# Refining a nanobody against an Erwinia tracheiphila phage protein

The target is a phage protein from Erwinia tracheiphila, possibly a single domain of it, and the binder is a 122-residue nanobody. All structures and binding outcomes here are computational predictions, not measurements.

Target sequence: MPAKLLMKEILQVTPDSKAELVIWEVDPAVKTSNHKYKYRLAYIVSNTCVVRYDNEAGKGDHKHIGDTEVKTIFTTVQQLLKDFWTDVKIFQR

Starting nanobody: QVQLVESGGGSVQPGGSLRLSCVVSGYTISNFYIGWFRQVPGKGLEWVSGILIMVGDTYYADSVKGRFTISQDNAKNTVYLQMNSLKPEDTAMYYCAAHLLILDPGRYGQYWGKGTQVTVSS

Predicted structure:
């Protein structure tokens, strides 16, 4: 079964910063994540991605904060998005 | 049916103050990025200020930093723009806009108000 696009949004936060949010529902489930969603959420400041959440094949659920990669625990799409925006706040410091 | 209604515009002398309100109905503001934009006739939209309601982060254009303050009152589902030390260059139609931060089927990503006029002149 092909992927079903659930979300594809670009939000301009300031003229120099944006969020790109892409979420698919996939069947079969993403093997390394043990759930049915594939996603890429990115916060980009002056063409540099400074916060990213994704579950690329072979890596499972994880995030990148600047140069640091951290494994994450997926619960819901709503919580994923809330976690993403929370890290955007932290990075803005 | 999400609606945004701006109010609080008017005429003031240079150096004066106004407070704009953006009241949201039909949805909670906690799930929005809300921004203020302004437009002078014959020119494009200029981003002025924004707030990520969920986390409370605020952002300002350089031209208004130190003079304008964006804030939120979640109990009233309202965002404010306090405008101090107003200049003739701040004369514009001011709009609020909301962009959804979460996935909610049946809601679109962006909503706009109809605007409120601010005029700064002697």
């Amino acid at each position: 079964m092909p992927a079903k696009l659930l979300m594809k949004e670009i939000l301009q936060v300031t003229p120099d910063s944006k969020a790109e949010l892409v979420i698919w529902e996939v069947d079969p489930a993403v093997k390394t994540s043990n759930h049915k969603y594939k996603y890429r959420l990115a916060y980009i400041v002056s063409n540099t991605c400074v916060v990213r959440y994704d579950n690329e094949a072979g890596k499972g659920d994880h995030k990148h904060i600047g140069d640091t990669e951290v494994k994450t625990i997926f619960t819901t799409v709503q919580q994923l998005l809330k976690d993403f925006w929370t890290d955007v706040k932290i990075f803005q410091r | 049916q999400v609606q945004l209604v701006e109010s609080g515009g008017g005429s003031v002398q240079p150096g004066g103050s106004l407070r704009l309100s953006c009241v949201v109905s039909g949805y909670t503001i906690s799930n929005f990025y809300i921004g203020w934009f302004r437009q002078v006739p014959g020119k494009g939209l200029e981003w002025v200020s924004g707030i990520l309601i969920m986390v409370g982060d605020t952002y300002y254009a350089d031209s208004v930093k130190g003079r304008f303050t964006i804030s939120q009152d979640n109990a009233k589902n309202t965002v404010y723009l306090q405008m101090n030390s107003l200049k003739p260059e701040d004369t514009a139609m001011y709009y609020c806009a909301a962009h959804l931060l979460i996935l909610d089927p049946g809601r679109y990503g962006q909503y706009w108000g109809k605007g409120t006029q601010v005029t700064v002149s002697s």

Residues are numbered sequentially along each chain, not by an antibody scheme.

The starting design spans a strand region and a helical surface. On the strand side, binder Tyr33, Trp47, Tyr59 and His99 cover the target between Glu9 and Pro15. On the helical side, CDR2 meets target Lys82, Trp85 and Lys89, with binder Asp57 forming a salt bridge to Lys89. In CDR3, Leu101 touches target Trp85 and Leu103 bridges the two regions.

Each variant is compared with the parent, the best design so far. Edits always name binder residues.

## 1. Ile53Leu + Leu103Ala + Asp104Ser

Leu103 rests against target Leu6, Met7 and Val77, while Ile53 in CDR2 and Asp104 in CDR3 have no consistent partner. The calculation strongly disfavors this variant and cannot place it reliably. Trimming a hydrophobic contact could be costly, but the edits cannot be judged separately.

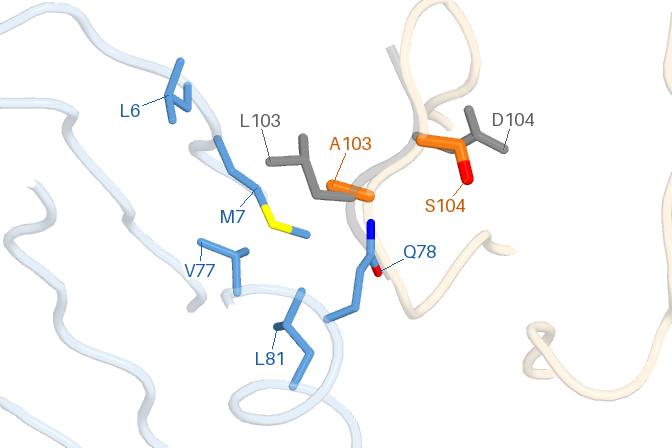
Leu103Ala and Asp104Ser, overlaid on the parent's placement near target Leu6, Met7 and Val77, with old side chains gray, new ones orange and target residues blue. Dashes in these pictures mark polar contacts in a single prediction; some don't hold up in repeat predictions, and the text doesn't count them.

## 2. Tyr33Asp + Met54Thr + Tyr59Leu

Tyr33 in CDR1 covers target Leu11 and Val13 and hydrogen-bonds to the Val13 backbone. In CDR2, Met54 touches target Lys82, and Tyr59 meets target Val13, Thr14 and Gln92.

Predicted affinity falls sharply, and no dependable complex emerges. Losing both rings probably uncovers the strand's nonpolar side chains, which aspartate is ill suited to shield.

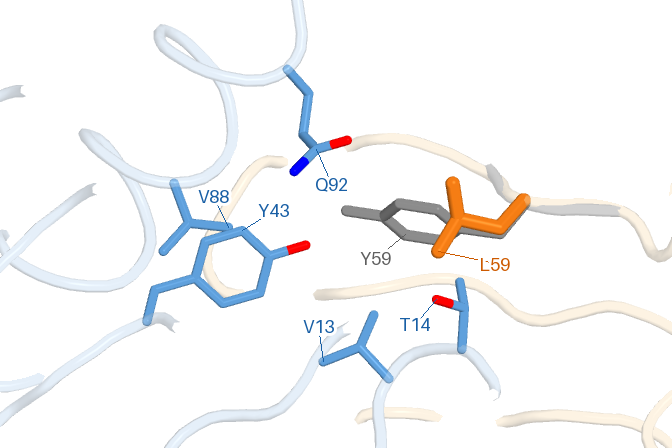
Tyr59Leu, overlaid on the parent's placement beside target Val13, Thr14 and Gln92.

## 3. Ile53Leu + Gly56Asp + Leu103Ala

Ile53 and Gly56 in CDR2 make no lasting contact, while Leu103 lies against target Leu6, Met7 and Val77. This variant is a better predicted binder and becomes the parent.

Asp56 gains a backbone hydrogen bond to target Lys89, and its negative charge may also suit that lysine. Leu53 remains uninvolved, Ala103 touches only target Met7, and binder Leu101 loses its backbone hydrogen bond to target Trp85. Variant 1 shares two of these edits, so the contrast points to adding Asp56, keeping Asp104, or both.

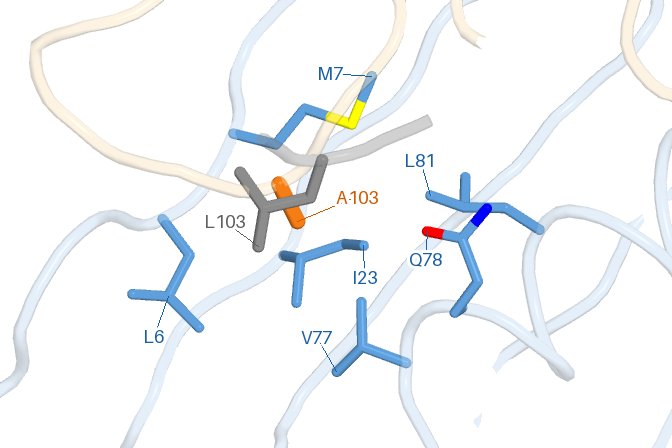
Leu103Ala among target Leu6, Met7, Ile23 and Val77.

## 4. His99Met + Leu100Pro + Asp104Ser

In the new parent's CDR3, His99 hydrogen-bonds to target Glu9 and touches Leu11, Asp104 bonds backbone to backbone with target Leu6, and Leu100 has no regular partner.

The variant scores far below the parent, with no trustworthy binding mode. Methionine cannot replace histidine's hydrogen bond, and proline may distort the loop.

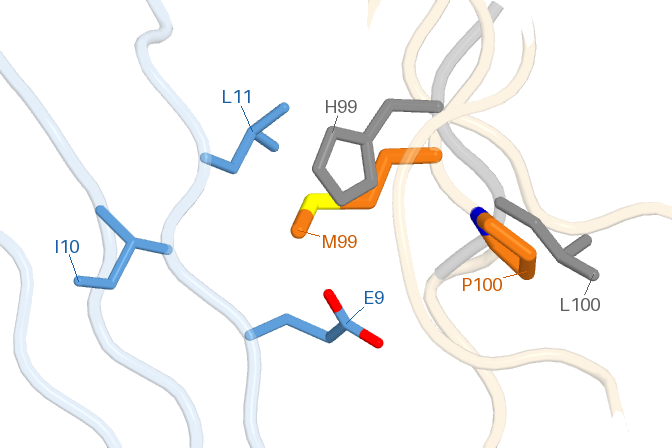
His99Met and Leu100Pro near target Glu9, Ile10 and Leu11.

## 5. Leu52Met + His99Phe + Asp104Met

Leu52 in CDR2 leans on target Trp85, His99 bonds to target Glu9, and Asp104 pairs with the backbone of target Leu6. The result is a much poorer predicted binder.

Met52 and Met104 keep those contacts, and binder Met54 gains target Leu81. Phe99 touches target Glu9 and Leu11 without a hydrogen bond, and Asp56 loses its bond to target Lys89. The missing polar links are a plausible cause.

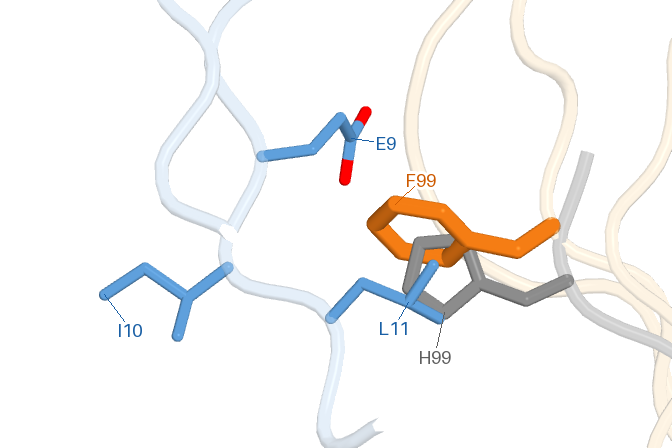
His99Phe beside target Glu9 and Leu11.

## 6. Ser30Ile + Met54Leu + Ala103Ile

Ser30 in CDR1 has no stable contact, Met54 touches target Lys82, and Ala103 touches target Met7. Predicted affinity decreases.

Ile30 finds no partner and Leu54 still meets target Lys82, while Ile103 reaches target Leu6, Met7, Ile23 and Val77. The contacts do not explain the decline, and they show that touching more of the target is no guarantee of improvement.

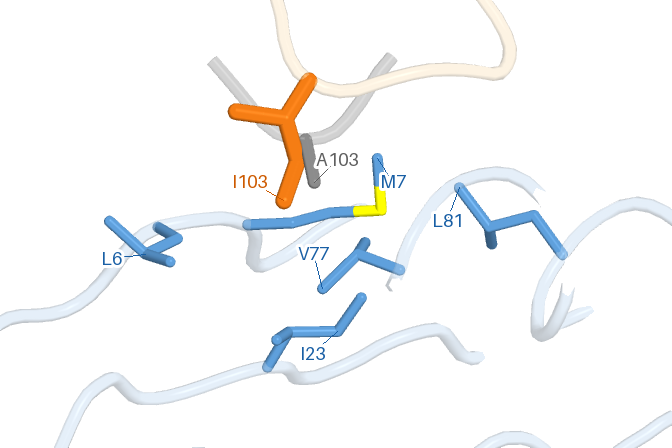
Ala103Ile among target Leu6, Met7, Ile23 and Val77.

## 7. Asp56Glu + Ala103Ser + Pro105Leu

Asp56 makes a backbone hydrogen bond to target Lys89. In CDR3, Ala103 sits against target Met7 and Pro105 against target Leu6.

This combination is heavily disfavored by the calculation, and its placement is uncertain. Serine brings a hydroxyl into nonpolar surroundings, and removing proline may loosen the loop, though the longer acid at 56 could also contribute.

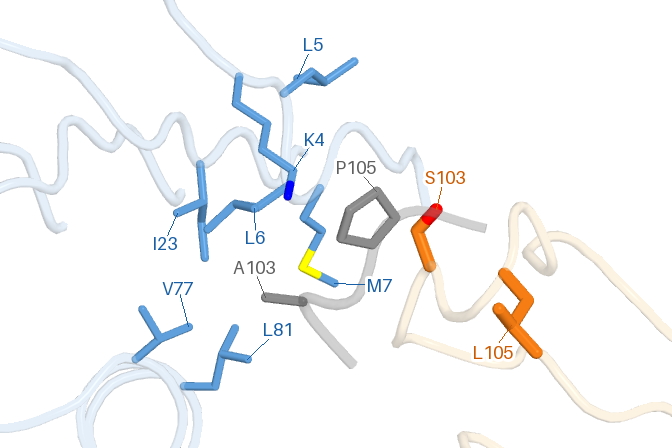
Ala103Ser and Pro105Leu, overlaid on the parent's placement near target Leu6 and Met7.

## 8. Thr58Asp + His99Tyr

Thr58 in CDR2 has no persistent contact, while His99 engages target Glu9 and Leu11. The variant scores below the parent.

Asp58 adds a backbone hydrogen bond to target Gln92, but Tyr99 retains only Leu11. Tyrosine's hydroxyl lies farther out than histidine's nitrogens, perhaps too far to serve Glu9.

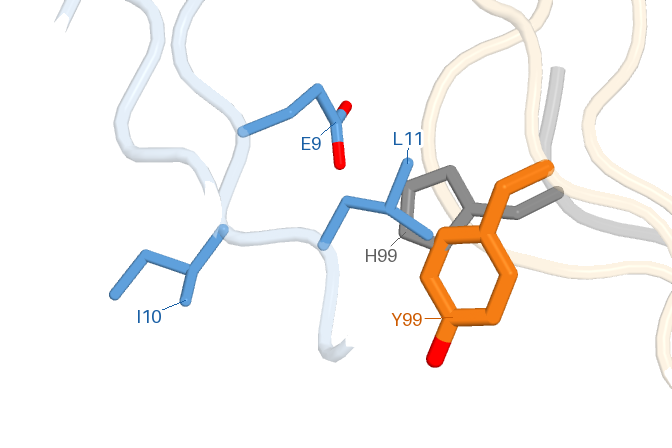
His99Tyr next to target Glu9 and Leu11.

## 9. Leu101Tyr + Pro105Glu

Leu101 touches target Met7, Leu11 and Trp85, linking the strand and helical surfaces, and Pro105 rests on target Leu6. Predicted affinity drops steeply.

The nanobody shifts, with Tyr101 keeping only target Met7 and Glu105 making no lasting contact. Binder Phe32 picks up target Met7 and Leu81, and Met54 picks up Leu81, but the hydrogen bonds from Asp56 and His99 disappear. Tyrosine may be too bulky for the space leucine fills.

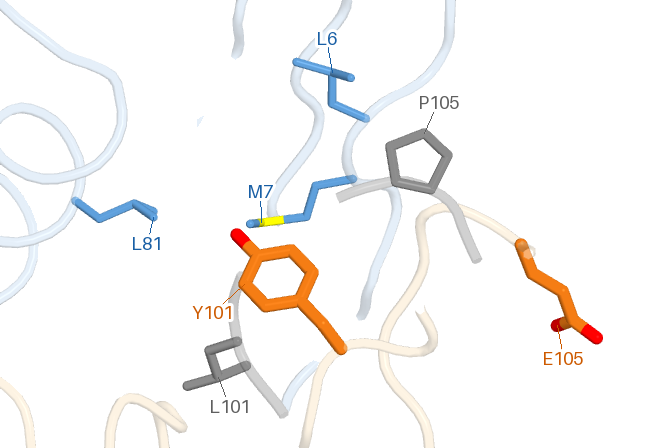
Leu101Tyr and Pro105Glu near target Leu6, Met7 and Leu81, with the parent overlaid on the variant's placement.

## 10. Tyr33Gln + Asp56Asn + Tyr59Gly

Tyr33 and Tyr59 flank target Val13, and Asp56 bonds to target Lys89. The calculation puts this variant far below the parent and finds no convincing arrangement.

Glutamine can hydrogen-bond but lacks a broad flat face, and glycine offers no side chain. As in variant 2, losing both tyrosines is a likely cause, here alongside a lost negative charge.

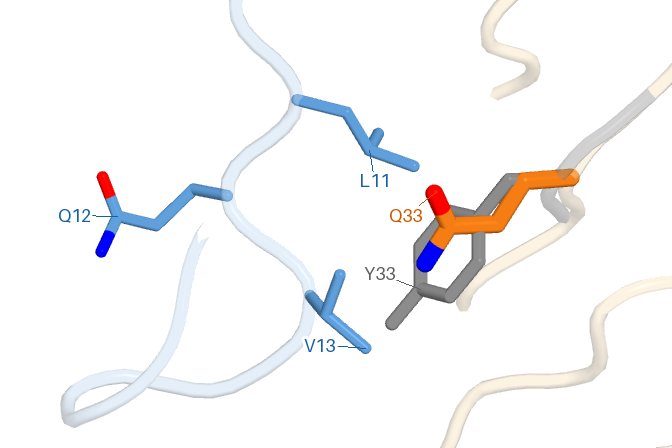
Tyr33Gln, overlaid on the parent's placement by target Leu11, Gln12 and Val13.

## 11. Thr58Arg + Tyr59Asp + His99Lys

Thr58 lacks a regular partner, Tyr59 covers target Val13, Thr14 and Gln92, and His99 meets target Glu9 and Leu11. This is a far poorer predicted binder, with no reliable docked structure.

Although lysine could in principle pair with Glu9, the edits trade rings for charges beside Leu11 and Val13, which probably prefer nonpolar cover.

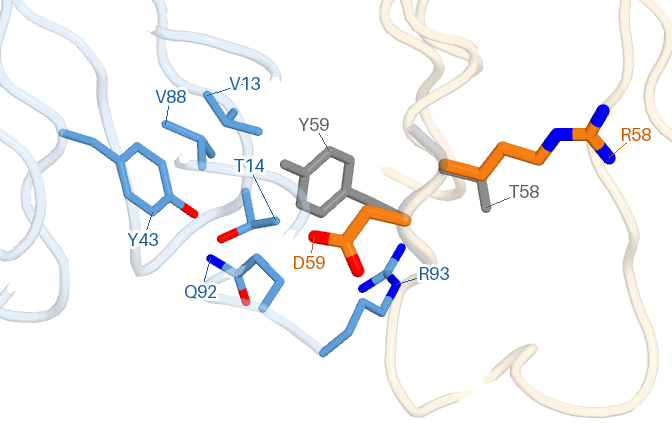
Tyr59Asp and Thr58Arg, overlaid on the parent's placement near target Val13, Thr14, Gln92 and Arg93.

## 12. Asp104Ser + Pro105Asn + Tyr108Ala

In CDR3, Asp104 pairs with the backbone of target Leu6, Pro105 touches that residue, and Tyr108 grazes target Glu9. Predicted affinity is essentially unchanged, so the parent stays.

Ser104 preserves the backbone bond, Asn105 loses contact, Ala108 still skims Glu9, and binder Met54 gains target Leu81. These side chains appear replaceable, which suggests that losing Pro105 does not by itself explain variants 7 and 9.

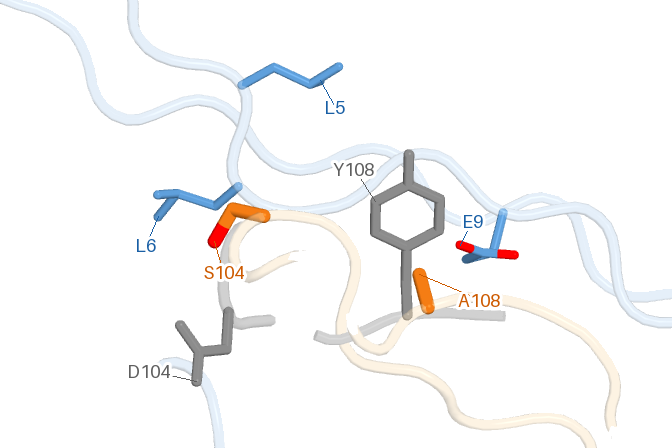
Tyr108Ala and Asp104Ser near target Leu5, Leu6 and Glu9.

## 13. Ile102Val + Asp104Ser + Gly106Arg

Ile102 brushes target Met7, Asp104 holds the backbone bond to target Leu6, and Gly106 has no steady partner. The calculation favors this CDR3 variant, which becomes the parent.

Val102 lightly touches target Leu6 and Met7, Ser104 keeps the bond, and Arg106 makes no sustained contact. Binder Pro105 now also reaches target Lys4. The loop may settle better along the strand, possibly helped by removing an acid on a binder that faces target Glu9, but no edit is isolated.

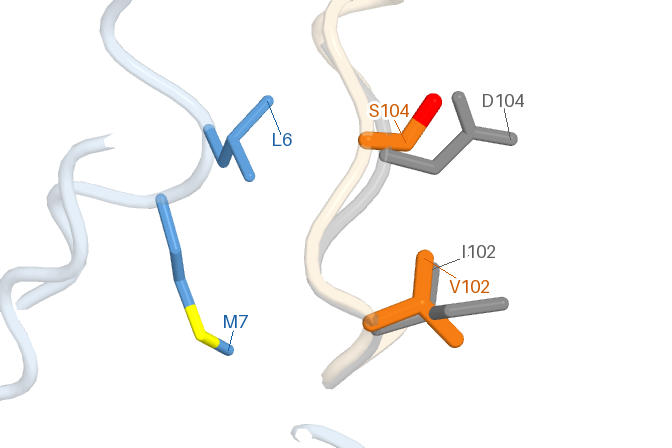
Ile102Val and Asp104Ser beside target Leu6 and Met7.

## 14. Phe32Met + Leu100Ile

Neither Phe32 in CDR1 nor Leu100 in CDR3 consistently touches the target. Predicted affinity increases, and both edits are carried forward.

The new residues make no regular target contact either, so the interface offers no direct explanation. They may support the neighboring binder residues Tyr33, His99 and Leu101.

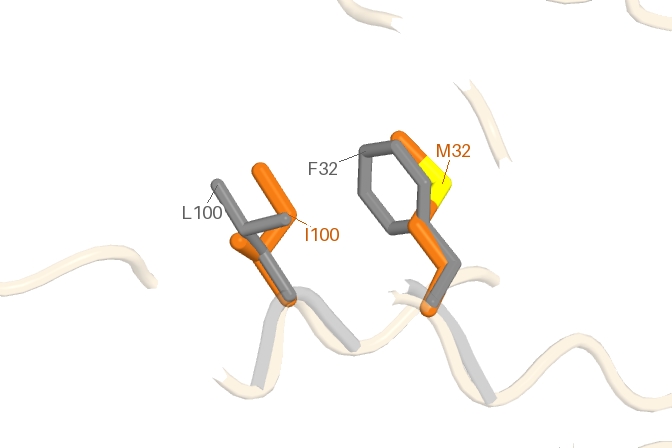
Phe32Met and Leu100Ile, with no target residue close enough to be drawn.

## 15. Asn31Arg + Leu52Ala + Val55Trp

Asn31 in CDR1 hydrogen-bonds to target Gln78. Leu52 and Val55 both lie against target Trp85, and Val55 also makes a backbone hydrogen bond to target Lys89.

The variant scores far below the parent and cannot be positioned with confidence. Alanine may leave a gap at Trp85 while tryptophan crowds it, and arginine adds positive charge near a lysine-rich surface.

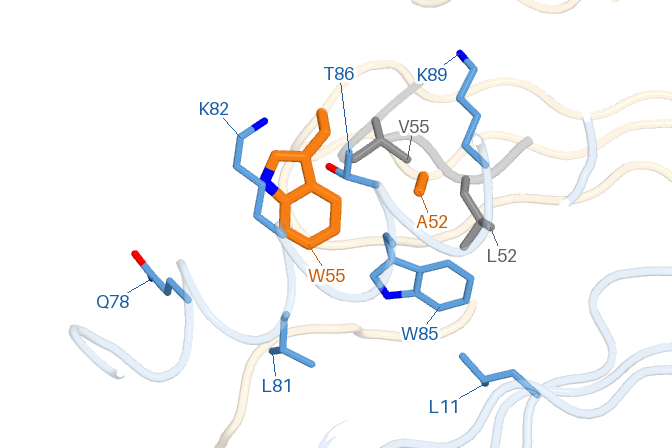
Val55Trp and Leu52Ala near target Lys82, Trp85 and Lys89.

## 16. Leu52Val + Leu101Ser

Both leucines touch target Trp85, and Leu101 also reaches target Met7 and Leu11. The calculation strongly disfavors the pair.

The nanobody moves. Val52 keeps Trp85, but Ser101 touches only target Glu9, while binder Met54 loses target Trp85 and Pro105 loses target Leu6. Together with variant 9, this suggests that position 101 needs a medium-sized hydrophobic side chain.

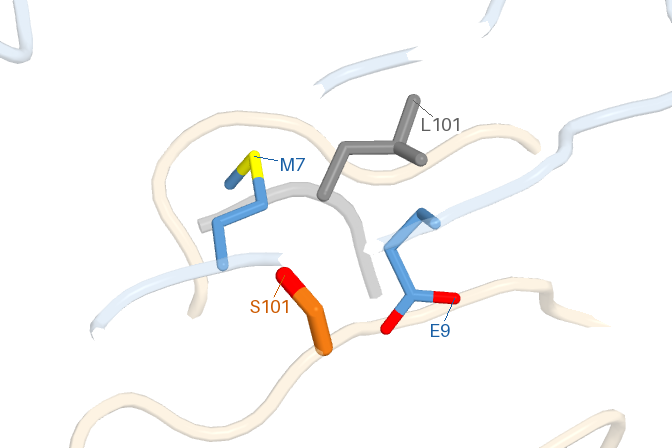
Leu101Ser near target Met7 and Glu9, with the parent overlaid on the variant's placement.

## The final design

Variant 14 is the best overall, a far better predicted binder than the start, with a confidently modelled interface. It carries Phe32Met + Ile53Leu + Gly56Asp + Leu100Ile + Ile102Val + Leu103Ala + Asp104Ser + Gly106Arg.

Final nanobody: QVQLVESGGGSVQPGGSLRLSCVVSGYTISNMYIGWFRQVPGKGLEWVSGILLMVDDTYYADSVKGRFTISQDNAKNTVYLQMNSLKPEDTAMYYCAAHILVASPRRYGQYWGKGTQVTVSS

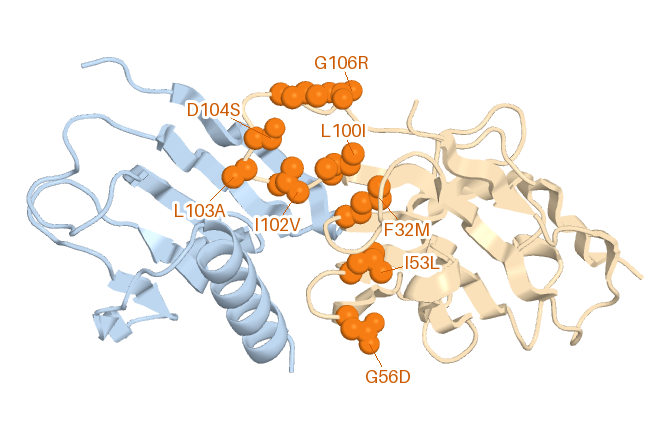
The final complex, with the target pale blue, the binder pale orange and side chains that differ from the start as orange spheres.

## What this target wants

The predictions favor hydrophobic cover across the target's Met7, Leu11, Val13 and Trp85. The binder supplies it with leucine at 101, tyrosines at 33 and 59, and Leu52, Met54 and Val55 around Trp85. Binder Trp47, never varied, covers target Thr14 and Pro15.

They also favor well-placed polar links: binder His99 to target Glu9, Asn31 to Gln78, and backbone bonds from Val55 and Asp56 to Lys89. Position 104 bonds to target Leu6 through its backbone and can accept serine, while alanine suffices at 103.

Every variant that replaces His99, Leu101, Leu52 or the tyrosines at 33 and 59 is disfavored, although always with accompanying edits. The predictions therefore argue against charges or gaps over the nonpolar patches, and against adding bulk merely to gain contacts. They favor keeping this core and making mostly modest changes in the loops around it.